# Editing an antibody Fv against a Helicobacter acetyltransferase

The target, a Helicobacter acetyltransferase or one domain of it (residues unprefixed): YKCASYISSKAFVWRNVKIGENCFILEDNTLQPFVEIGNNVTLWSGNHLGHRSIVRDNCFITSHCVISGFCEIGENTFIGVNSCVADNVKIARDNFIALGSVINKNTQENTIYRGNPAEAAKISAKKFCKVGG

The starting Fv (heavy chain H: and light chain L:, each numbered sequentially): VH: EVQLQESGPSLVKPSQTLSLTCSVTGDVYFAMIWSWIRKFPGNKLEYMGYILVDGGTAYHPSLKSRISITRDTSKNQYYLQLNSVTTEDTATYYCASFFGAVWGAGTTVTVSS VL: DIVLTQSPATLSVTPGDSVSLSCRASQSISNALHWYQQKSHESPRLLIKYASTRMSGIPSRFSGSGSGTDFTLSINSVETEDFGMYFCQQGAGLLSTFGGGTKLEIK

All structures and outcomes here are computed predictions, not measurements.

## The light-chain loops and CDR-H1

Trial 1 applies L:Ser30Asn, L:Ala92Phe and L:Gly93Asn, and predicted binding is reduced. Originally, the L:Ala92 backbone hydrogen-bonds to Asn22, L:Ser30 grazes Asn39 and Asn40, and L:Gly93 grazes Asn22 and Phe24. The variant cannot be placed reliably. Larger side chains may crowd this polar edge, but no single edit can be blamed.

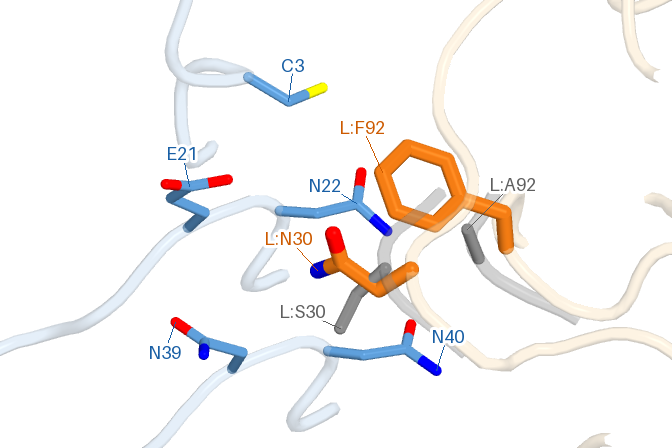
L:Ala92Phe and L:Ser30Asn near Asn22, Asn39 and Asn40, with old side chains gray, new ones orange and target residues blue. Dashes in these pictures mark polar contacts in a single prediction; a bond that most other predictions lack is treated as absent in the text.

In trial 2, the binder is altered by H:Tyr29Glu, H:Met32Glu and H:Leu52Ala, and its modeled grip loosens. The original residues rest against largely nonpolar surfaces: H:Tyr29 on Ala98 and Arg114, H:Met32 on Phe78 and Leu99, and H:Leu52 on Trp44. No trustworthy structure emerges, though surrendering so much hydrophobic surface at once is a plausible cost.

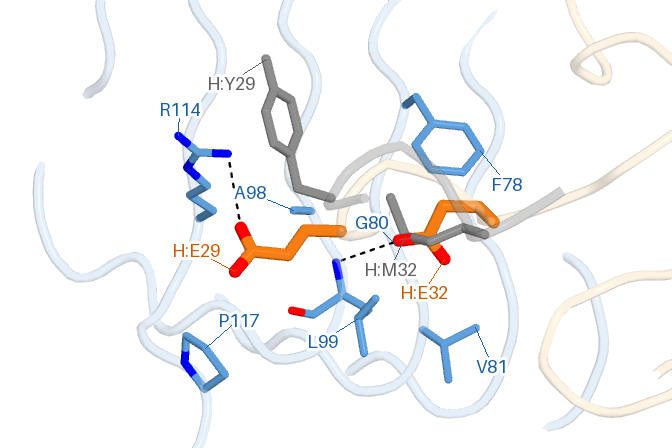
H:Met32Glu and H:Tyr29Glu with Phe78, Ala98, Leu99 and Arg114.

Trial 3 models H:Tyr29Val, L:Ala32Thr and L:Ala92Gly, which appear to leave binding about the same. H:Val29 only skims Phe96, Ala98 and Leu99, and L:Gly92 loses the backbone bond to Asn22, while L:Thr32 turns a glancing contact with Asn40 into a closer one. Either these changes offset one another or the lost contacts matter little. The starting design stays.

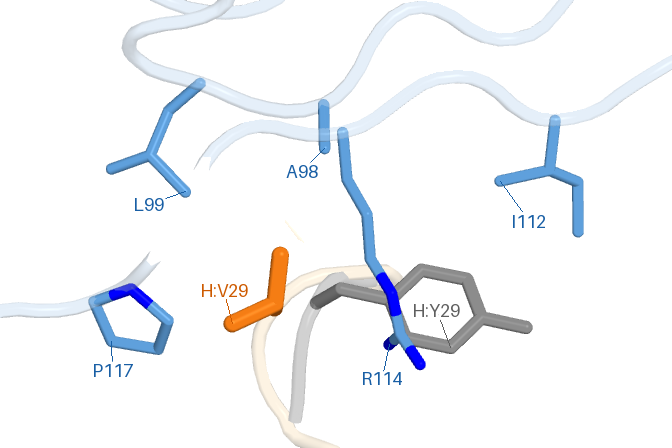
H:Tyr29Val beside Ala98, Leu99 and Arg114.

Trial 4 modifies CDR-L3 through L:Gly93Trp and L:Leu94Val, and predicted affinity holds roughly steady. Despite its size, L:Trp93 merely brushes Asn22 and Thr42, and the shorter L:Val94 lets go of Phe24 and Trp44. New contacts may compensate: H:Leu52 meets Thr62, L:Gln27 meets Cys3 and L:Ala92 meets Asn40. Neither edit is kept.

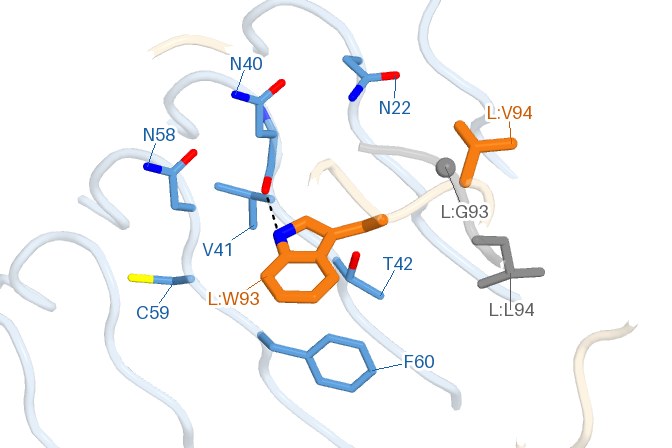
L:Gly93Trp and L:Leu94Val near Asn22, Thr42 and Phe60.

Introduced in trial 5, H:Met32Asp and L:Leu94Val are an improvement for predicted binding, and both are carried forward. H:Asp32 lies against Phe78 and Leu99, as the methionine does. L:Val94 holds Phe24 but not Trp44, L:Gln27 gains Cys3, and the L:Ala92 bond to Asn22 disappears. A carboxylate is an unlikely partner for hydrophobic side chains, and these contacts do not explain the gain.

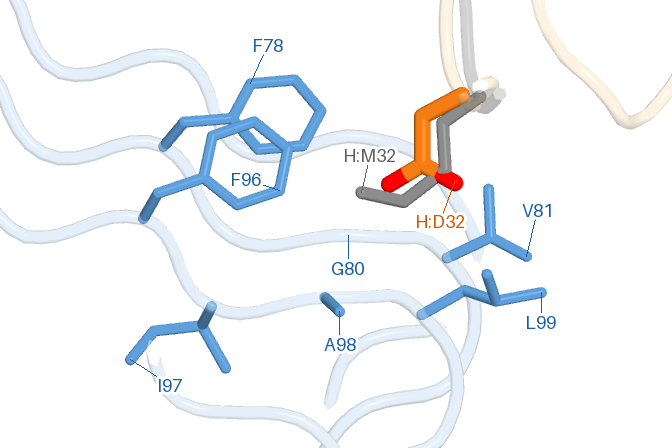
H:Met32Asp among Phe78, Gly80, Ala98 and Leu99.

## CDR-H2, Trp44 and Arg114

For trial 6, the model suggests that H:Tyr50Met, H:Asp54Thr and H:Gly56Val leave affinity far lower than in the best design so far. In that design H:Tyr50 leans on Trp44, H:Gly56 sits at the indole's fringe, and H:Asp54 hydrogen-bonds to Ser63. The variant's position is uncertain. Losing an aromatic partner for Trp44, or a charged acceptor for the serine hydroxyl, could be responsible.

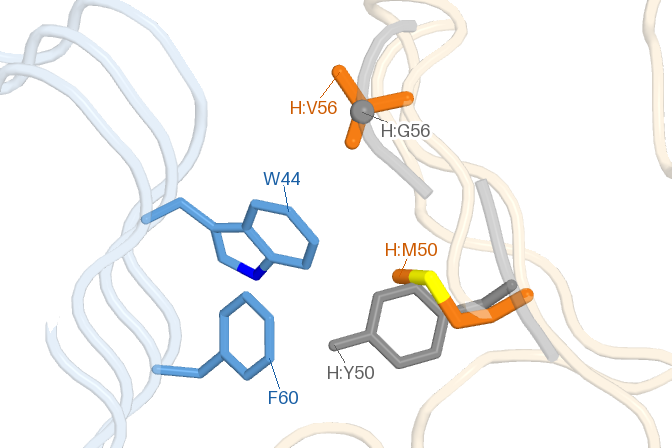
H:Tyr50Met and H:Gly56Val with Trp44 and Phe60.

With H:Asp27Glu, H:Tyr50Asn and L:Ser28Ala applied in trial 7, binding is predicted to drop sharply. The edits touch the H:Asp27 salt bridge with Arg114, the H:Tyr50 contact with Trp44 and the faint L:Ser28 contact with Asn22. Again there is no dependable pose. Glutamate preserves the charge, and this trial shares the loss of the H:50 ring with the previous one, so the ring is the likelier cause.

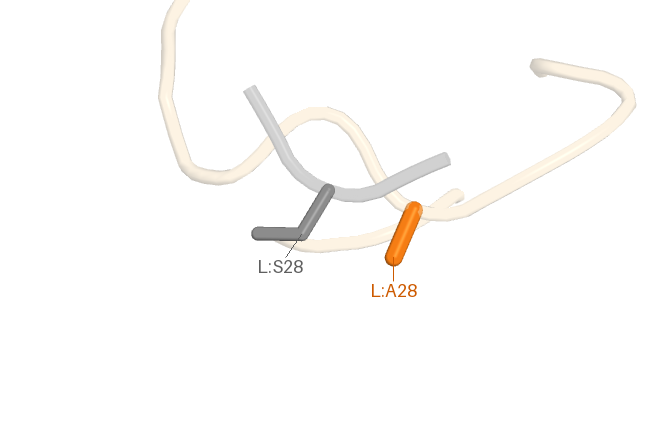
L:Ser28Ala laid onto the earlier design's pose, with no target residue close enough to draw.

Trial 8 alters the binder by H:Tyr29Glu and H:Gly56Asn, and its computed grip stays much as it was. H:Glu29 trades the tyrosine's contacts with Arg114 and Pro117 for a salt bridge to Arg114, and H:Asn56 settles against Trp44. Hydrogen bonds also appear from H:Asp32 to the Leu99 backbone, and from L:Gln27 and the L:Ser28 backbone to Asn40. Polar groups shed water to form such bonds, which may cancel the benefit. The edits are dropped.

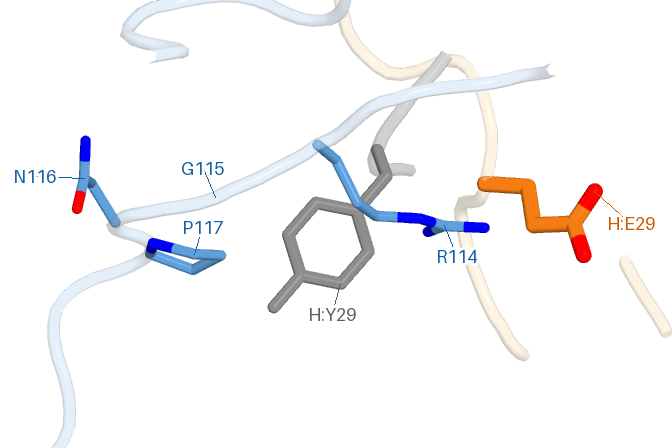
H:Tyr29Glu beside Arg114 and Pro117.

## CDR-H1 and the surface around Phe96

What trial 9 models is H:Phe30Ser, H:Thr57Ile and L:Asn31Leu, and they appear to impair binding severely. Beforehand, H:Phe30 covers Phe96 and Ile112, H:Thr57 grazes Trp44, and L:Asn31 hydrogen-bonds to Asn58. The new arrangement is unresolved, but two mismatches are plausible: serine is small and polar for a hydrophobic patch, and a leucine side chain cannot hydrogen-bond.

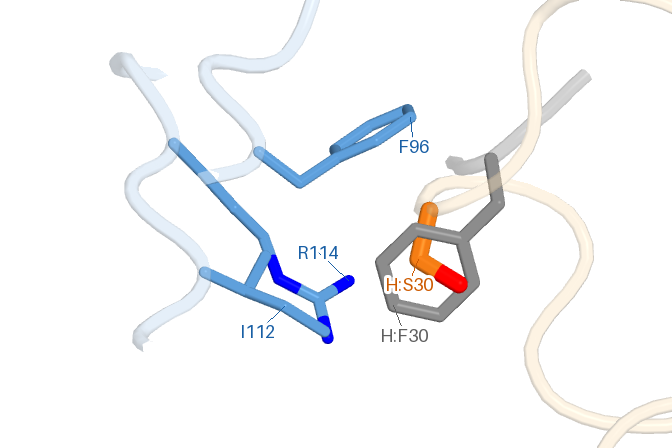
H:Phe30Ser with Phe96, Ile112 and Arg114.

In trial 10, the binder is modified through H:Phe30Leu, H:Tyr50Phe and H:Ala101Lys, and its predicted affinity rises. H:Leu30 still covers Phe96 and Ile112, suggesting that this patch needs hydrophobic bulk but not a ring. H:Phe50 remains against Trp44, so the tyrosine hydroxyl seems dispensable. H:101 makes no lasting target contact as either residue, while framework L:Lys49 regains a salt bridge with Asp94. All three edits are kept, with the credit undivided.

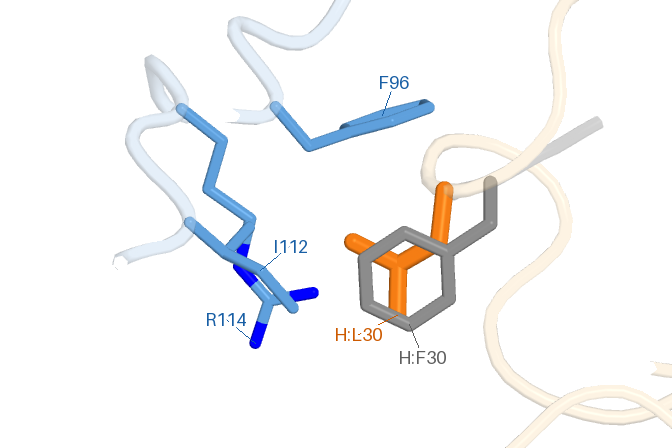
H:Phe30Leu with Phe96, Ile112 and Arg114.

Introduced in trial 11, H:Tyr29Glu, H:Ala31Ile and L:Gly93Trp are a gain for modeled binding, and all go forward. H:Glu29 gives up the tyrosine's contact with Leu99, keeps Pro117 and pairs with Arg114. H:Ile31, like the alanine, only skims Phe96. L:Trp93 lies across Asn22 and Phe24, where glycine offers nothing steady.

Nearby, L:Gln27 hydrogen-bonds to Asn22, the L:Ile29 backbone bonds to Asn40, and L:Ala92 meets Asn40. The L:Lys49 salt bridge and a contact between L:Val94 and Trp44 are lost. Both the glutamate and the tryptophan appear in earlier neutral trials, so any benefit from them probably depends on context.

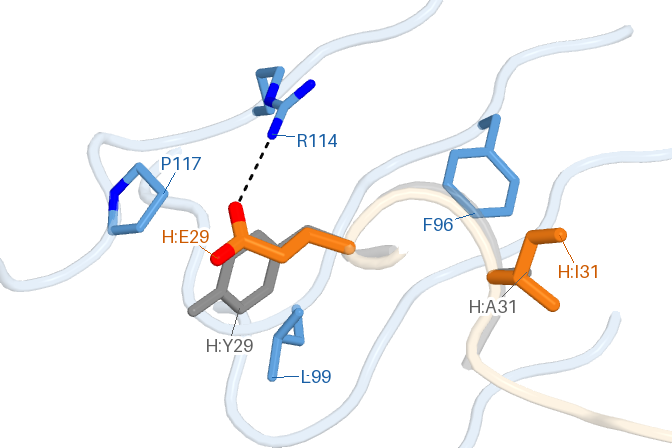
H:Tyr29Glu and H:Ala31Ile near Phe96, Leu99, Arg114 and Pro117.

## The aromatic face and its asparagine rim

For trial 12, the model suggests that H:Leu52Thr, H:Val53Tyr and H:Gly56Met leave affinity far below that of the best design so far. H:Thr52 loses the leucine's hold on Trp44 and Thr62, and H:53 moves from Val81 to Leu99. H:Met56 and L:Val94 both reach Trp44, without rescuing the design. As with alanine in trial 2, a shorter side chain at H:52 may leave the indole poorly covered.

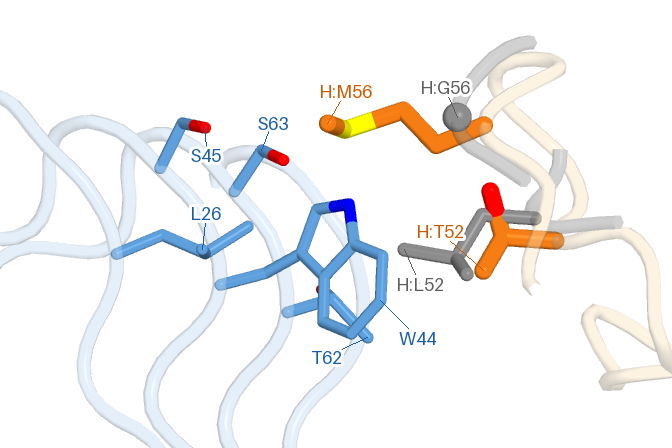
H:Leu52Thr and H:Gly56Met around Trp44, Thr62 and Ser63.

With H:Asp32Ile, L:Ile29Thr and L:Ala92Thr applied in trial 13, predicted binding is greatly reduced. H:Ile32 extends the aspartate's contact with Phe78 to Thr62, Gly80, Ala98 and Leu99. However, L:Thr29 loses the backbone bond to Asn40, and L:Thr92 leaves that residue too.

Elsewhere, H:Phe99 replaces H:Phe98 against Phe60, L:Ala32 meets Asn40 and the L:Lys49 salt bridge returns, while H:Leu52 loses Thr62 and L:Gln27 loses Cys3. The binder seems to shift, and wider hydrophobic contact at H:32 does not make up for the losses.

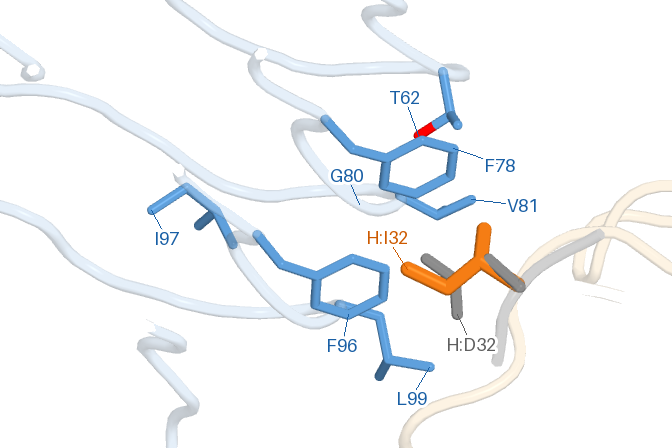
H:Asp32Ile among Thr62, Phe78, Gly80 and Leu99.

Trial 14 alters the binder by H:Glu29Tyr, L:Ser30Ala and L:Tyr50Trp, and its modeled grip loosens markedly. H:Tyr29 touches Ala98, Arg114 and Pro117 but cannot form the salt bridge. L:Ala30 still grazes Asn39 and Asn40, though no longer Asp57. L:Trp50 stays against Asn58 and Asn76 and adds a hydrogen bond to the latter. L:Gln27 loses its bond to Asn22, and L:Ala92 loses Asn40. Either the missing charge pair or the disturbed rim could account for the drop.

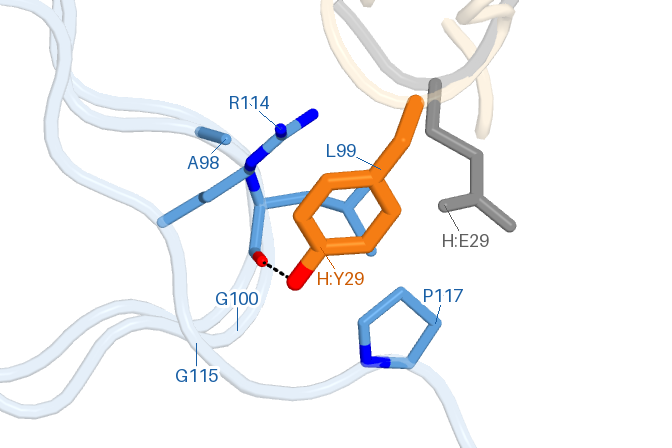
H:Glu29Tyr beside Ala98, Arg114 and Pro117.

Modeled in trial 15 are L:Ile29Leu, L:Ala32Asn and L:Val94Ile, which appear to impair binding. L:Leu29 retains the backbone bond to Asn40, L:Asn32 advances from a light touch to a hydrogen bond with Asn58, and L:Ile94 adds Trp44 to Phe24. These apparently favorable contacts leave the decline unexplained.

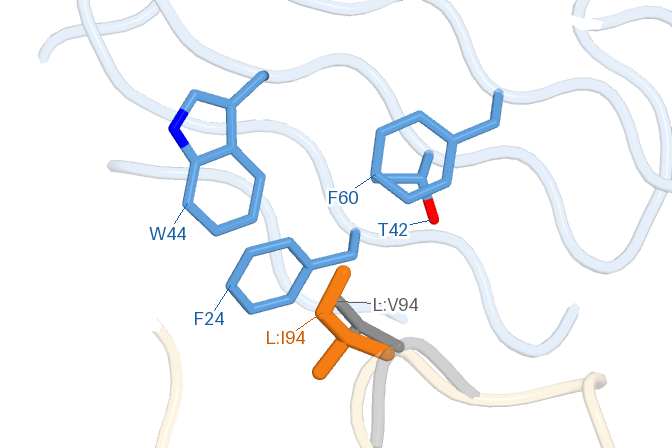
L:Val94Ile near Phe24, Trp44 and Phe60.

Trial 16 restores starting residues through H:Leu30Phe, H:Phe50Tyr and L:Trp93Gly, and predicted affinity falls steeply. H:Phe30 reaches only Ile112, whereas leucine also meets Phe96 and Arg114. H:Tyr50 still lies against Trp44. L:Gly93 swaps the indole's cover of Asn22 and Phe24 for a backbone-to-backbone bond with Asn22. L:Ala32 takes over Asn40 from L:Ala92, and the L:Gln27 bond to Asn22 is lost. The result supports the three replaced residues as a group, without ranking them.

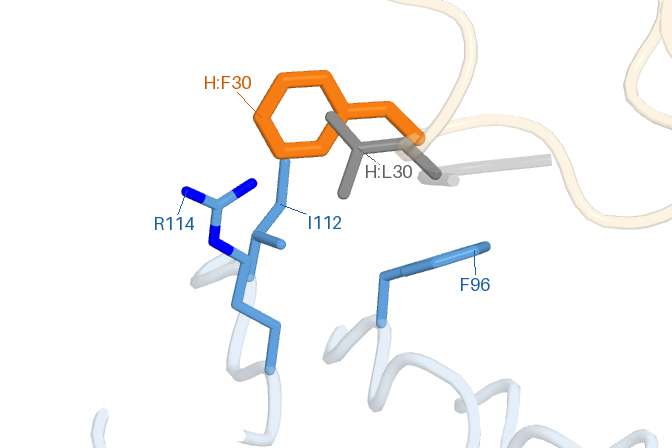
H:Leu30Phe with Phe96, Ile112 and Arg114.

## The assembled interface

The best design overall comes from trial 11: VH: EVQLQESGPSLVKPSQTLSLTCSVTGDVELIDIWSWIRKFPGNKLEYMGFILVDGGTAYHPSLKSRISITRDTSKNQYYLQLNSVTTEDTATYYCASFFGKVWGAGTTVTVSS VL: DIVLTQSPATLSVTPGDSVSLSCRASQSISNALHWYQQKSHESPRLLIKYASTRMSGIPSRFSGSGSGTDFTLSINSVETEDFGMYFCQQGAWVLSTFGGGTKLEIK

It carries H:Tyr29Glu, H:Phe30Leu, H:Ala31Ile, H:Met32Asp, H:Tyr50Phe, H:Ala101Lys, L:Gly93Trp and L:Leu94Val. Its predicted binding is far better than the starting design's, with moderate confidence in the modeled interface.

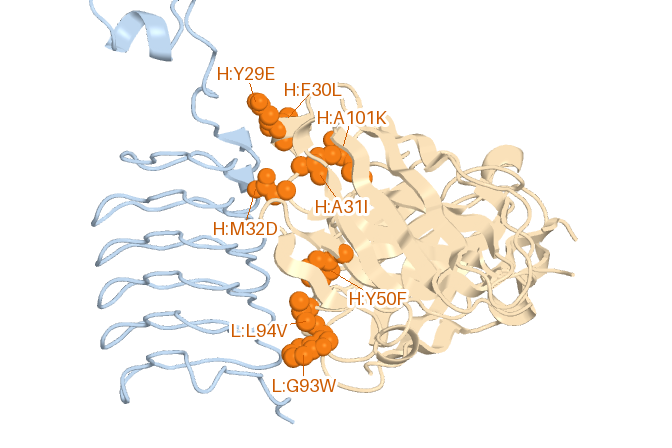
The final complex, with the target pale blue, the binder pale orange and side chains that differ from the start as orange spheres.

## What the target asks of a binder

The predictions favor hydrophobic cover for the target's aromatic residues, though no edit is tested alone. Trp44 suits an aromatic ring at H:50 alongside leucine at H:52, and Phe96 and Ile112 suit leucine at H:30. H:Ile33, H:Phe98 and H:Phe99, never edited, together cover Phe60 and Phe78. L:Trp93 and L:Val94 cover Phe24.

Around this core, the predictions favor polar partners: H:Asp27 and H:Glu29 for Arg114, H:Asp54 for Ser63, L:Asn31 for Asn58, and L:Gln27 and the CDR-L1 backbone for Asn22 and Asn40. Aspartate at H:32 belongs to the best combination, for reasons that remain unclear.

The modeled results argue against removing the ring at H:50, shortening H:52, putting a small polar residue at H:30 or enlarging L:92. They also caution against adding contacts for their own sake, since several variants gain packing or hydrogen bonds while losing predicted affinity.